# Mutational analysis of a nanobody designed against a Pseudomonas cupin protein

The starting design was a nanobody that sat across strands and loops of a cupin domain-containing protein from Pseudomonas, using all three complementarity-determining regions (CDRs) and part of its framework.

Target sequence: MSSLDISTFANKLPAAWESRVISRVGSAAIKILRMDGQALPEEVHGYTEVLLVLDGVLHLESEGRALAIGAGELFEARPGVPHRVLPGSQGTLLIIDQD

Starting nanobody sequence: QVQLVESGGGLVQAGGSLRLSCAASGFTISGYRTGWYRQAPGKEREFVAAIYPLSGSTYYADSVKGRFTISRDNAKNTVYLQMNSLKPEDTAVYYCAVNKSAMGSIDSKGSYWGQGTQVTVSS

Predicted structure:
Amino acid sequence: MSSLDISTFANKLPAAWESRVISRVGSAAIKILRMDGQALPEEVHGYTEVLLVLDGVLHLESEGRALAIGAGELFEARPGVPHRVLPGSQGTLLIIDQD
Amino acid sequence: QVQLVESGGGLVQAGGSLRLSCAASGFTISGYRTGWYRQAPGKEREFVAAIYPLSGSTYYADSVKGRFTISRDNAKNTVYLQMNSLKPEDTAVYYCAVNKSAMGSIDSKGSYWGQGTQVTVSS
């Protein structure tokens, strides 16, 4: 099937903050996850990670700043840039990074 | 080196209980999102339960809610799955898996899996 109802797919995921790969383009993976308001540990990667909000809001701390990323917006975590999910995030998150 | 070793599986009658252990070495398990998954013959691997690295919040598949409990003992570097009121449909190989990223995917290259432990529930 070449199309996917992402909202339905995300609602059927068994756990928040556990992503699933829905497609791959070259070395990049496209992943979907559901957010549930819990904070996560700080992460930093040696590769670029794109966090695109499909619905709801992602509350993120990066470089000492609290950011609110709303639907239709994205955050790009460049290599070496720490980021942390803050409490209160809700909705559906699309992740693009290397797999 | 990251290593996960599951144990505690076996044969049990329906209605019985088992406790699975996932012992971690080479890393501190409390810093990882740890999940239990199971796979019956001819079926896809399915999610059972997970525990968050920071909050310790837990999640369960609908099929096991109220019967299974995931927990973590940081002093023993071990995650447990207490399985009560077991049913024949719980028969599967049970795997634990971790991802260093709390947003990591079990089907990505960044996840680590144990070898699995067999649970068989007889009617």
């Amino acid at each position: 099937m070449s199309s996917l109802d992402i909202s339905t797919f995300a609602n059927k995921l068994p756990a928040a903050w556990e992503s699933r790969v829905i497609s791959r383009v070259g070395s990049a993976a496209i992943k979907i996850l559901r957010m549930d308001g819990q904070a996560l540990p700080e992460e930093v990667h040696g590769y670029t990670e794109v966090l695109l909000v499909l619905d709801g809001v992602l509350h993120l701390e990066s470089e000492g700043r609290a950011l609110a990323i709303g639907a239709g917006e994205l955050f790009e975590a460049r290599p070496g840039v720490p980021h942390r999910v803050l409490p209160g995030s809700q909705g559906t998150l699309l992740i693009i990074d290397q797999d | 080196q990251v290593q996960l070793v599951e144990s505690g599986g076996g044969l049990v009658q329906a209605g019985g209980s088992l406790r699975l252990s996932c012992a971690a070495s080479g890393f501190t398990i409390s810093g990882y999102r740890t999940g239990w998954y199971r796979q019956a013959p001819g079926k896809e691997r399915e999610f059972v339960a997970a525990i968050y690295p920071l909050s310790g919040s837990t999640y369960y598949a609908d099929s096991v809610k109220g019967r299974f409990t995931i927990s973590r003992d940081n002093a023993k570097n071990t995650v447990y799955l207490q399985m009560n009121s077991l049913k024949p449909e719980d028969t599967a190989v049970y795997y634990c898996a971790v991802n260093k990223s709390a947003m990591g995917s079990i089907d990505s290259k960044g996840s680590y899996w144990g070898q699995g432990t067999q649970v068989t529930v007889s009617s």

All structures and outcomes here were computed predictions, not laboratory measurements. Numbering runs sequentially along each chain, without an antibody scheme, and residues belong to the binder unless labelled as the target's.

In CDR1, Arg33 formed a salt bridge with target Glu18, while CDR2 lay against target Ala15 to Trp17 and Asp36 to Pro41. CDR3 set Met103 among hydrophobic side chains, including target Trp17, Leu33 and Ile95. Each variant was built on and compared with the best design so far, called the template.

## Variant 1

Ala102 was mutated to Leu, Ile106 to Val and Asp107 to Glu. Ala102 had contacted target Leu40 and Glu43, Ile106 had grazed target Glu18 to Arg20, and Asp107 had hydrogen-bonded to target Val21 and Arg24. The predicted outcome for target engagement was a large loss. No reliable pose emerged. Leucine may have crowded the alanine's site, although its effect was not isolated.

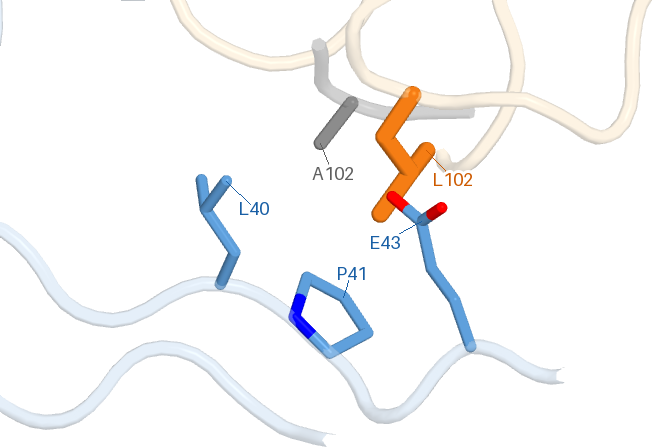
Ala102 to Leu beside target Leu40, Pro41 and Glu43, with the old side chain gray, the new one orange and target residues blue. Each close-up shows one of several predicted models, with close polar atoms joined by dashes; a bond that most other predictions lack is treated as absent in the text.

## Variant 2

Leu54, which lay against target Pro41, was changed to Met, together with Ala102 to Asp and Asp107 to Gln. Binding was predicted to be far looser than the template's, and the binder could not be placed reliably. Repulsion between Asp102 and target Glu43 was one possible cause.

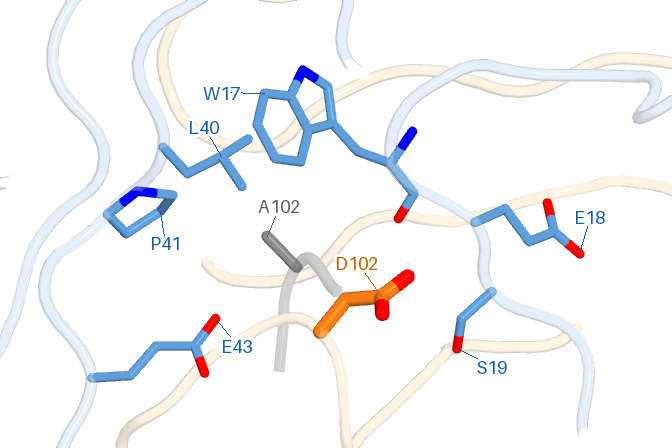
Ala102 to Asp, laid onto the template's pose, near target Leu40, Pro41 and Glu43.

## Variant 3

Arg33 was mutated to Phe and Ser108 to Lys. Arg33 had engaged target Ala16, Trp17 and Glu18, whereas Ser108 only brushed target Lys31 and Asp99. Predicted recognition was far poorer than in the template, with no dependable pose. Phenylalanine lacks arginine's charge and side-chain hydrogen bonds, which may have contributed.

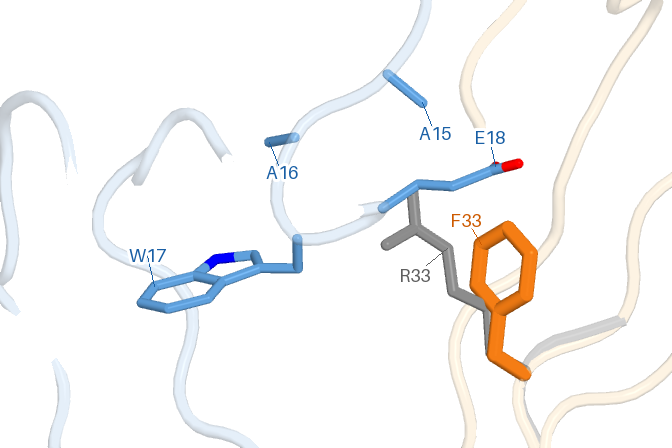
Arg33 to Phe, laid onto the template's pose, near target Ala16, Trp17 and Glu18.

## Variant 4

Arg33 to Tyr and Asp107 to Asn were combined with Tyr52 to Gln, replacing a ring that rested on target Trp17, Gln38 and Leu40. The computed outcome was a loss of engagement. The pose was uncertain, plausibly because several contacting side chains changed at once.

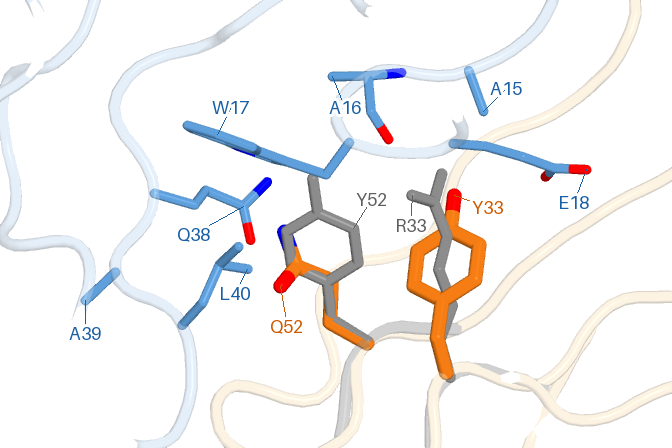
Arg33 to Tyr and Tyr52 to Gln, laid onto the template's pose, near target Trp17, Glu18 and Gln38.

## Variant 5

Ser105, hydrogen-bonded to target Ser19 through both backbone and side chain, was mutated to Thr. The binder was predicted to be looser than the template and had no settled pose. Because threonine keeps the hydroxyl, the result suggested little tolerance for its added methyl branch.

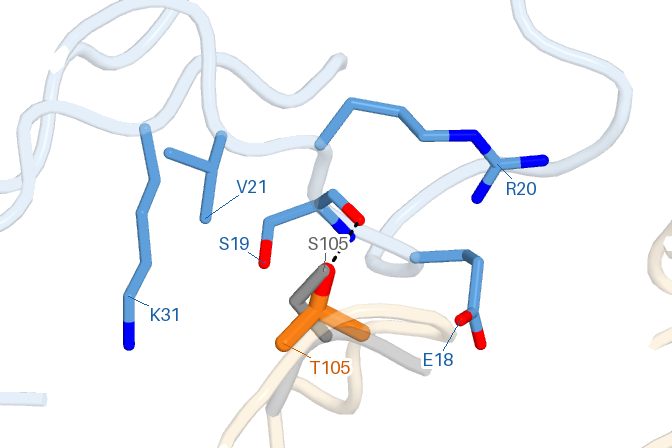
Ser105 to Thr near target Ser19, Arg20 and Lys31.

## Variant 6

Leu54 was mutated to Ser, Ser101 to Gly and the lightly contacting Ile106 to Val. Leu54 had touched target Pro41, and Ser101 had hydrogen-bonded to target Glu43. Modelled recognition was poorer than in the template, and placement was unreliable. The smaller side chains may have sacrificed packing or loosened the loops.

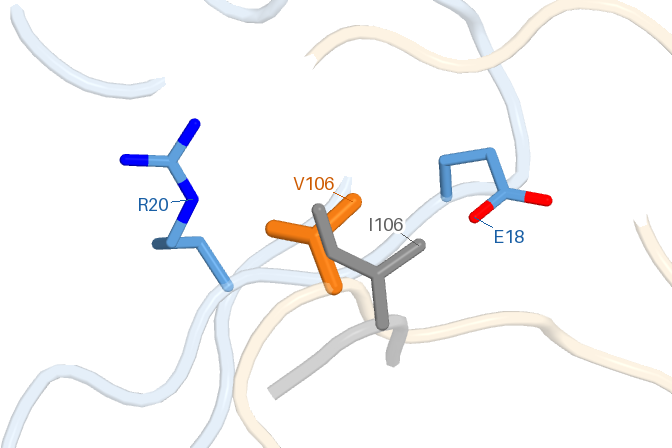
Ile106 to Val near target Glu18 and Arg20.

## Variant 7

Ser55, a hydrogen-bond partner of target Gln38, was mutated to Tyr. The predicted outcome for engagement was essentially no change. Tyr55 only skimmed target Ala39, suggesting that the serine's bond was dispensable. The mutation was not kept.

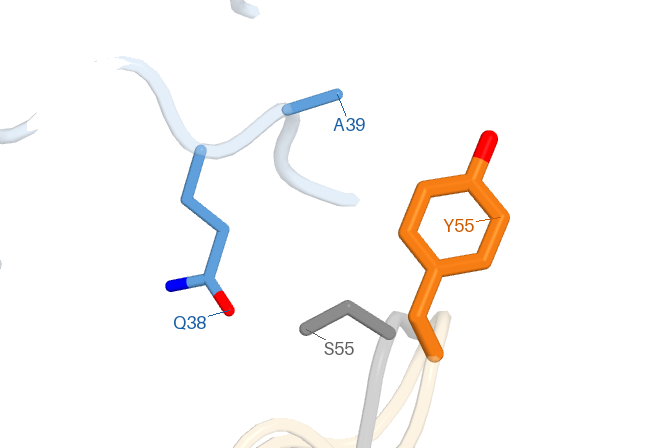
Ser55 to Tyr near target Gln38 and Ala39.

## Variant 8

Leu54, resting on target Pro41, was mutated to Tyr. Predicted binding was about on par with the template, which was retained. The ring still met target Pro41 and apparently stood in for leucine, although Arg33 lost its salt bridge.

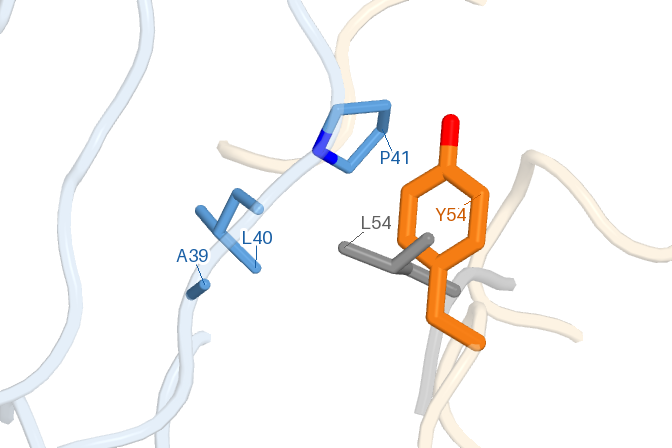
Leu54 to Tyr near target Ala39, Leu40 and Pro41.

## Variant 9

Lys100, a CDR3 residue without persistent target contact, was mutated to Leu. Predicted recognition was greatly improved, and this variant became the template. Leu100 made no lasting contact either, and a few contacts disappeared elsewhere, including that of Met103 with target Leu40. The contacts did not explain the gain, which may have reflected a better-supported CDR3 conformation.

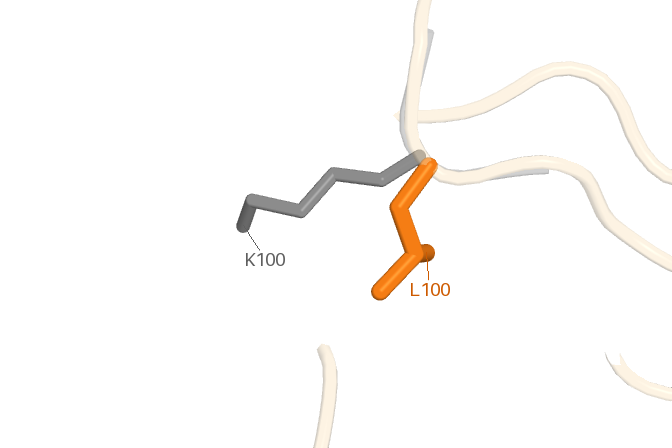
Lys100 to Leu, with no target residue close enough to draw.

## Variant 10

Tyr59 was mutated to Met and Met103 to Thr. Tyr59 had touched target Ala15 and Ala16 and hydrogen-bonded to target Asp36; Met103 had nestled among target Trp17, Leu33, Leu51, Val85 and Ile95. The computed outcome for engagement was an improvement, and both mutations were carried forward.

Met59 kept the alanine contacts. Thr103 still touched target Leu33 and Ile95, while adding a side-chain hydrogen bond to target Glu49 and a backbone one to target Lys31. Gly104 also gained a backbone bond to target Ser19. Threonine's methyl and hydroxyl may suit this partly polar pocket, but neither mutation was tested alone.

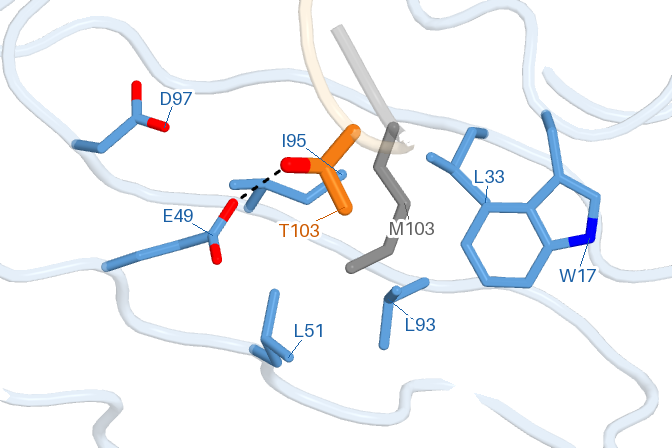
Met103 to Thr among target Trp17, Leu33, Glu49 and Ile95.

## Variant 11

Leu54, now against target Ala39, Leu40 and Pro41, was again mutated to Tyr. Binding was predicted to be far looser than the template's. Tyr54 kept target Leu40 and Pro41 but lost target Ala39, and hydrogen bonding to target Asp99 shifted from Ser108 to Ser105. These modest changes did not readily explain the loss, but the contrast with variant 8 suggested that the mutation's effect depended on the surrounding design.

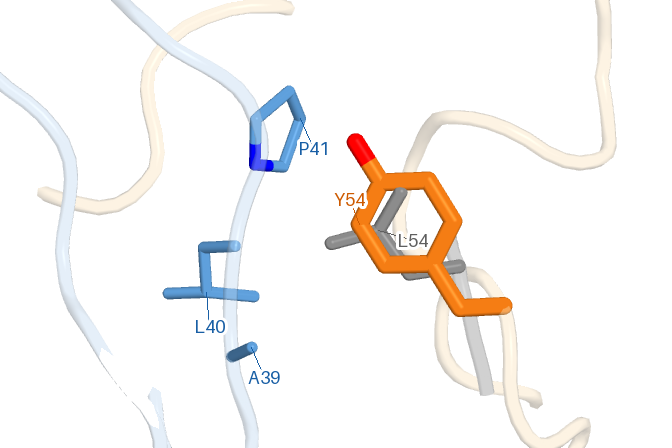
Leu54 to Tyr beside target Ala39, Leu40 and Pro41.

## Variant 12

Arg33 was mutated to Tyr, Leu54 to Met and Ser57 to Arg. Arg33 had paired with target Glu18, Leu54 had covered target Ala39 to Pro41, and Ser57 had grazed target Gln38. Predicted recognition was far poorer, with no trustworthy pose. As in variants 3 and 4, an uncharged ring opposite the glutamate may have contributed.

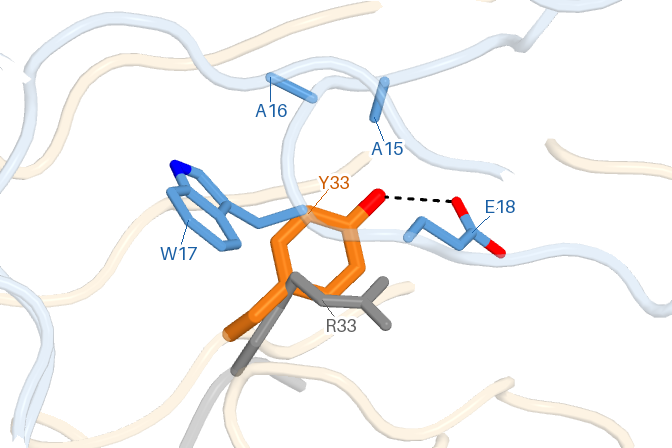
Arg33 to Tyr near target Ala16, Trp17 and Glu18.

## Variant 13

Gly31, which brushed target Pro41, was mutated to Ser, and Asn99, which had no stable contact, to Phe. The predicted outcome for engagement was a loss. Neither position changed its contacts, although Tyr52 rearranged its own and Ser108 lost its bond to target Asp99. The effect was probably indirect.

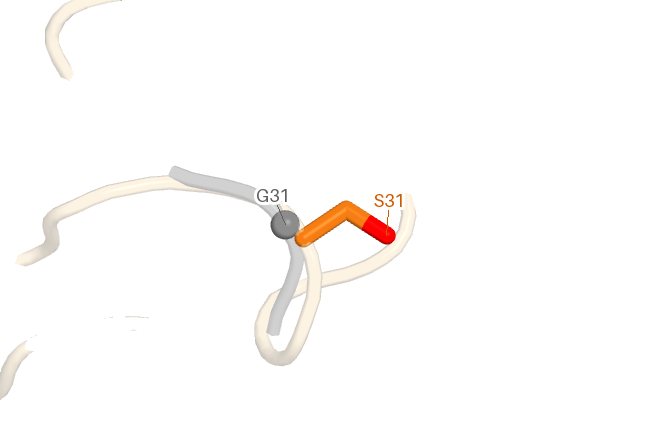
Gly31 to Ser, with no target residue close enough to draw.

## Variant 14

Leu54 to Ile, beside target Pro41, was combined with Gly104 to Ser and Ser105 to Tyr, whose original backbones both bonded to target Ser19. The binder was predicted to be far looser than the template, and its position was unresolved. Added bulk may have kept CDR3 from lying along the target strand.

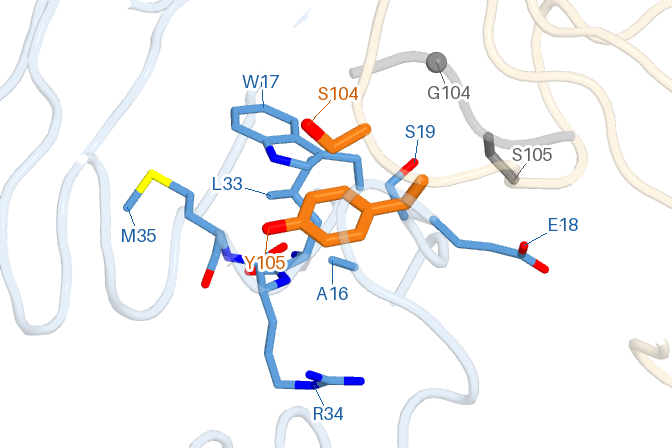
Gly104 to Ser and Ser105 to Tyr, laid onto the template's pose, near target Trp17, Ser19 and Leu33.

## Variant 15

Arg33 was mutated to Tyr and Tyr52 to Glu. Arg33 had contacted target Trp17 and Glu18, and Tyr52 had contacted target Ala16 and Gln38. Modelled recognition was far poorer than in the template, without a reliable pose. Removing a positive charge and adding a negative one probably suited the acidic surface around target Glu18 and Asp36 poorly.

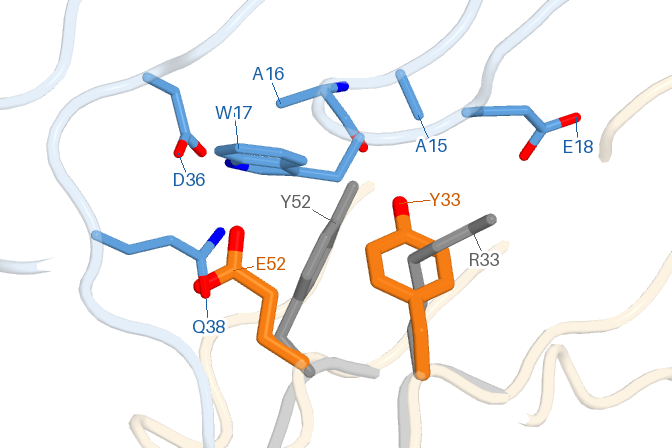
Arg33 to Tyr and Tyr52 to Glu, laid onto the template's pose, near target Glu18, Asp36 and Gln38.

## Variant 16

Gly31 was mutated to Ser, Lys109 to Pro and Ser111 to Thr. Gly31 had skimmed target Pro41, Lys109 had leaned on target Asp99, and Ser111 had no lasting contact. The predicted outcome for engagement was an improvement, and all three entered the template.

The new residues made little or no contact, but Ser105 gained hydrogen bonds to target Asp99, and Ser108 shifted its bond to that residue's backbone. Ser101 lost its bond to target Glu43. Proline may have stiffened CDR3 favorably, though no mutation was isolated. Ser31 and the new Ser105 bonds had also appeared in poorer designs (variants 13 and 11, respectively), so neither ensured a gain.

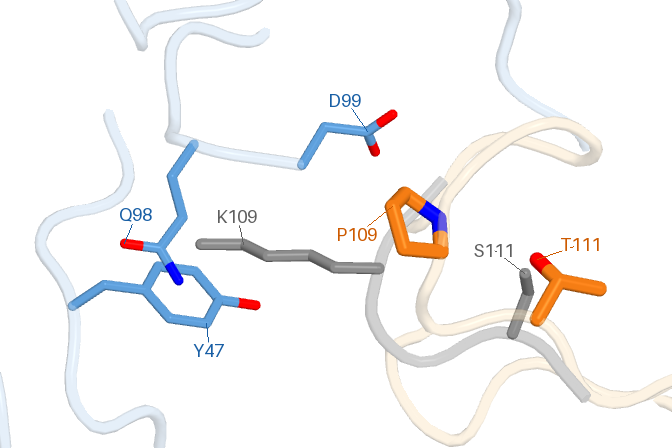
Lys109 to Pro and Ser111 to Thr, with target Tyr47, Gln98 and Asp99.

## Variant 17

Ser57 was mutated to His, Ser101 to Phe and Ile106 to Ser. All had made only glancing contacts, including with target Gln38, Glu43 and Ser19, respectively. Binding was predicted to be far looser than the template's, and no clear pose emerged. Those slight contacts did not explain the loss, though Phe101 may have crowded target His45 and Tyr47.

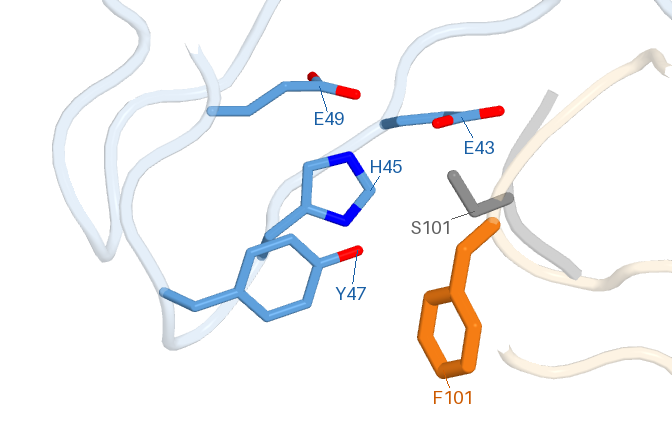
Ser101 to Phe, laid onto the template's pose, near target Glu43, His45, Tyr47 and Glu49.

## Variant 18

Tyr52 was mutated to Lys and Ser105 to Tyr. Tyr52 had lain against target Ala16, Trp17 and Gln38, while Ser105 had bridged target Ser19 and Asp99. Predicted recognition was far poorer than in the template, and the binder could not be positioned with confidence. Lost aromatic packing, crowding at position 105 or both could have been responsible.

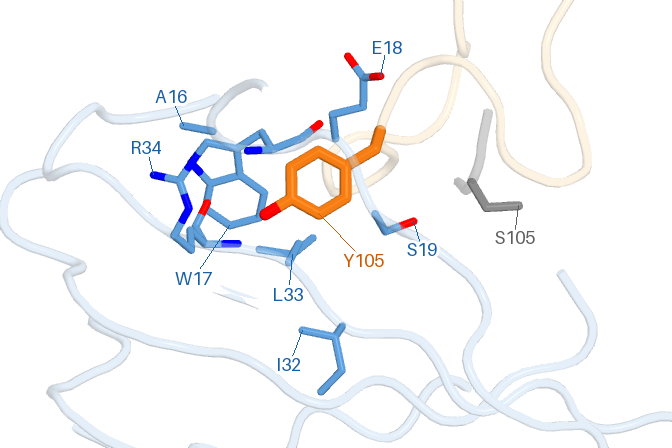
Ser105 to Tyr, laid onto the template's pose, near target Trp17, Ser19 and Leu33.

## The resulting design and the target's preferences

Variant 16 was the best design, with a confidently modelled interface and far better predicted binding than the start. It carried Gly31 to Ser, Tyr59 to Met, Lys100 to Leu, Met103 to Thr, Lys109 to Pro and Ser111 to Thr.

Final sequence: QVQLVESGGGLVQAGGSLRLSCAASGFTISSYRTGWYRQAPGKEREFVAAIYPLSGSTMYADSVKGRFTISRDNAKNTVYLQMNSLKPEDTAVYYCAVNLSATGSIDSPGTYWGQGTQVTVSS

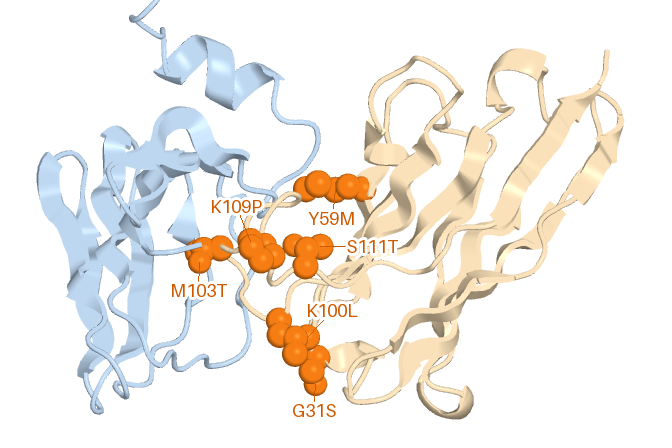
The final complex, with the target pale blue, the binder pale orange and side chains that differ from the start as orange spheres.

The predictions favored small residues at binder positions 102 to 105, whose backbones hydrogen-bonded to target Ser19, Lys31, Glu43 and Asp99. Within this stretch, Thr103 combined hydrophobic packing with a bond to target Glu49, and Ser105 joined Ser108 in offering hydroxyls to target Asp99. The clearest single gain came from hydrophobic leucine in place of lysine at position 100, outside the direct contacts.

Elsewhere, the favored designs kept positive Arg33 and hydrogen-bonding Tyr37 opposite target Glu18, and aromatic Tyr52 against target Ala16, Trp17 and Gln38. Nonpolar Phe47 and Met59 covered target Pro14 to Ala16, while Pro53 and Leu54 covered target Ala39 to Pro41.

Single mutations argued against threonine at position 105 and, in the later template, tyrosine at 54. With less certainty, because the mutations came in groups, the predictions also disfavored aromatics at 33, larger residues at 101, 102, 104 and 105, and replacement of Tyr52, Ile106 or Asp107.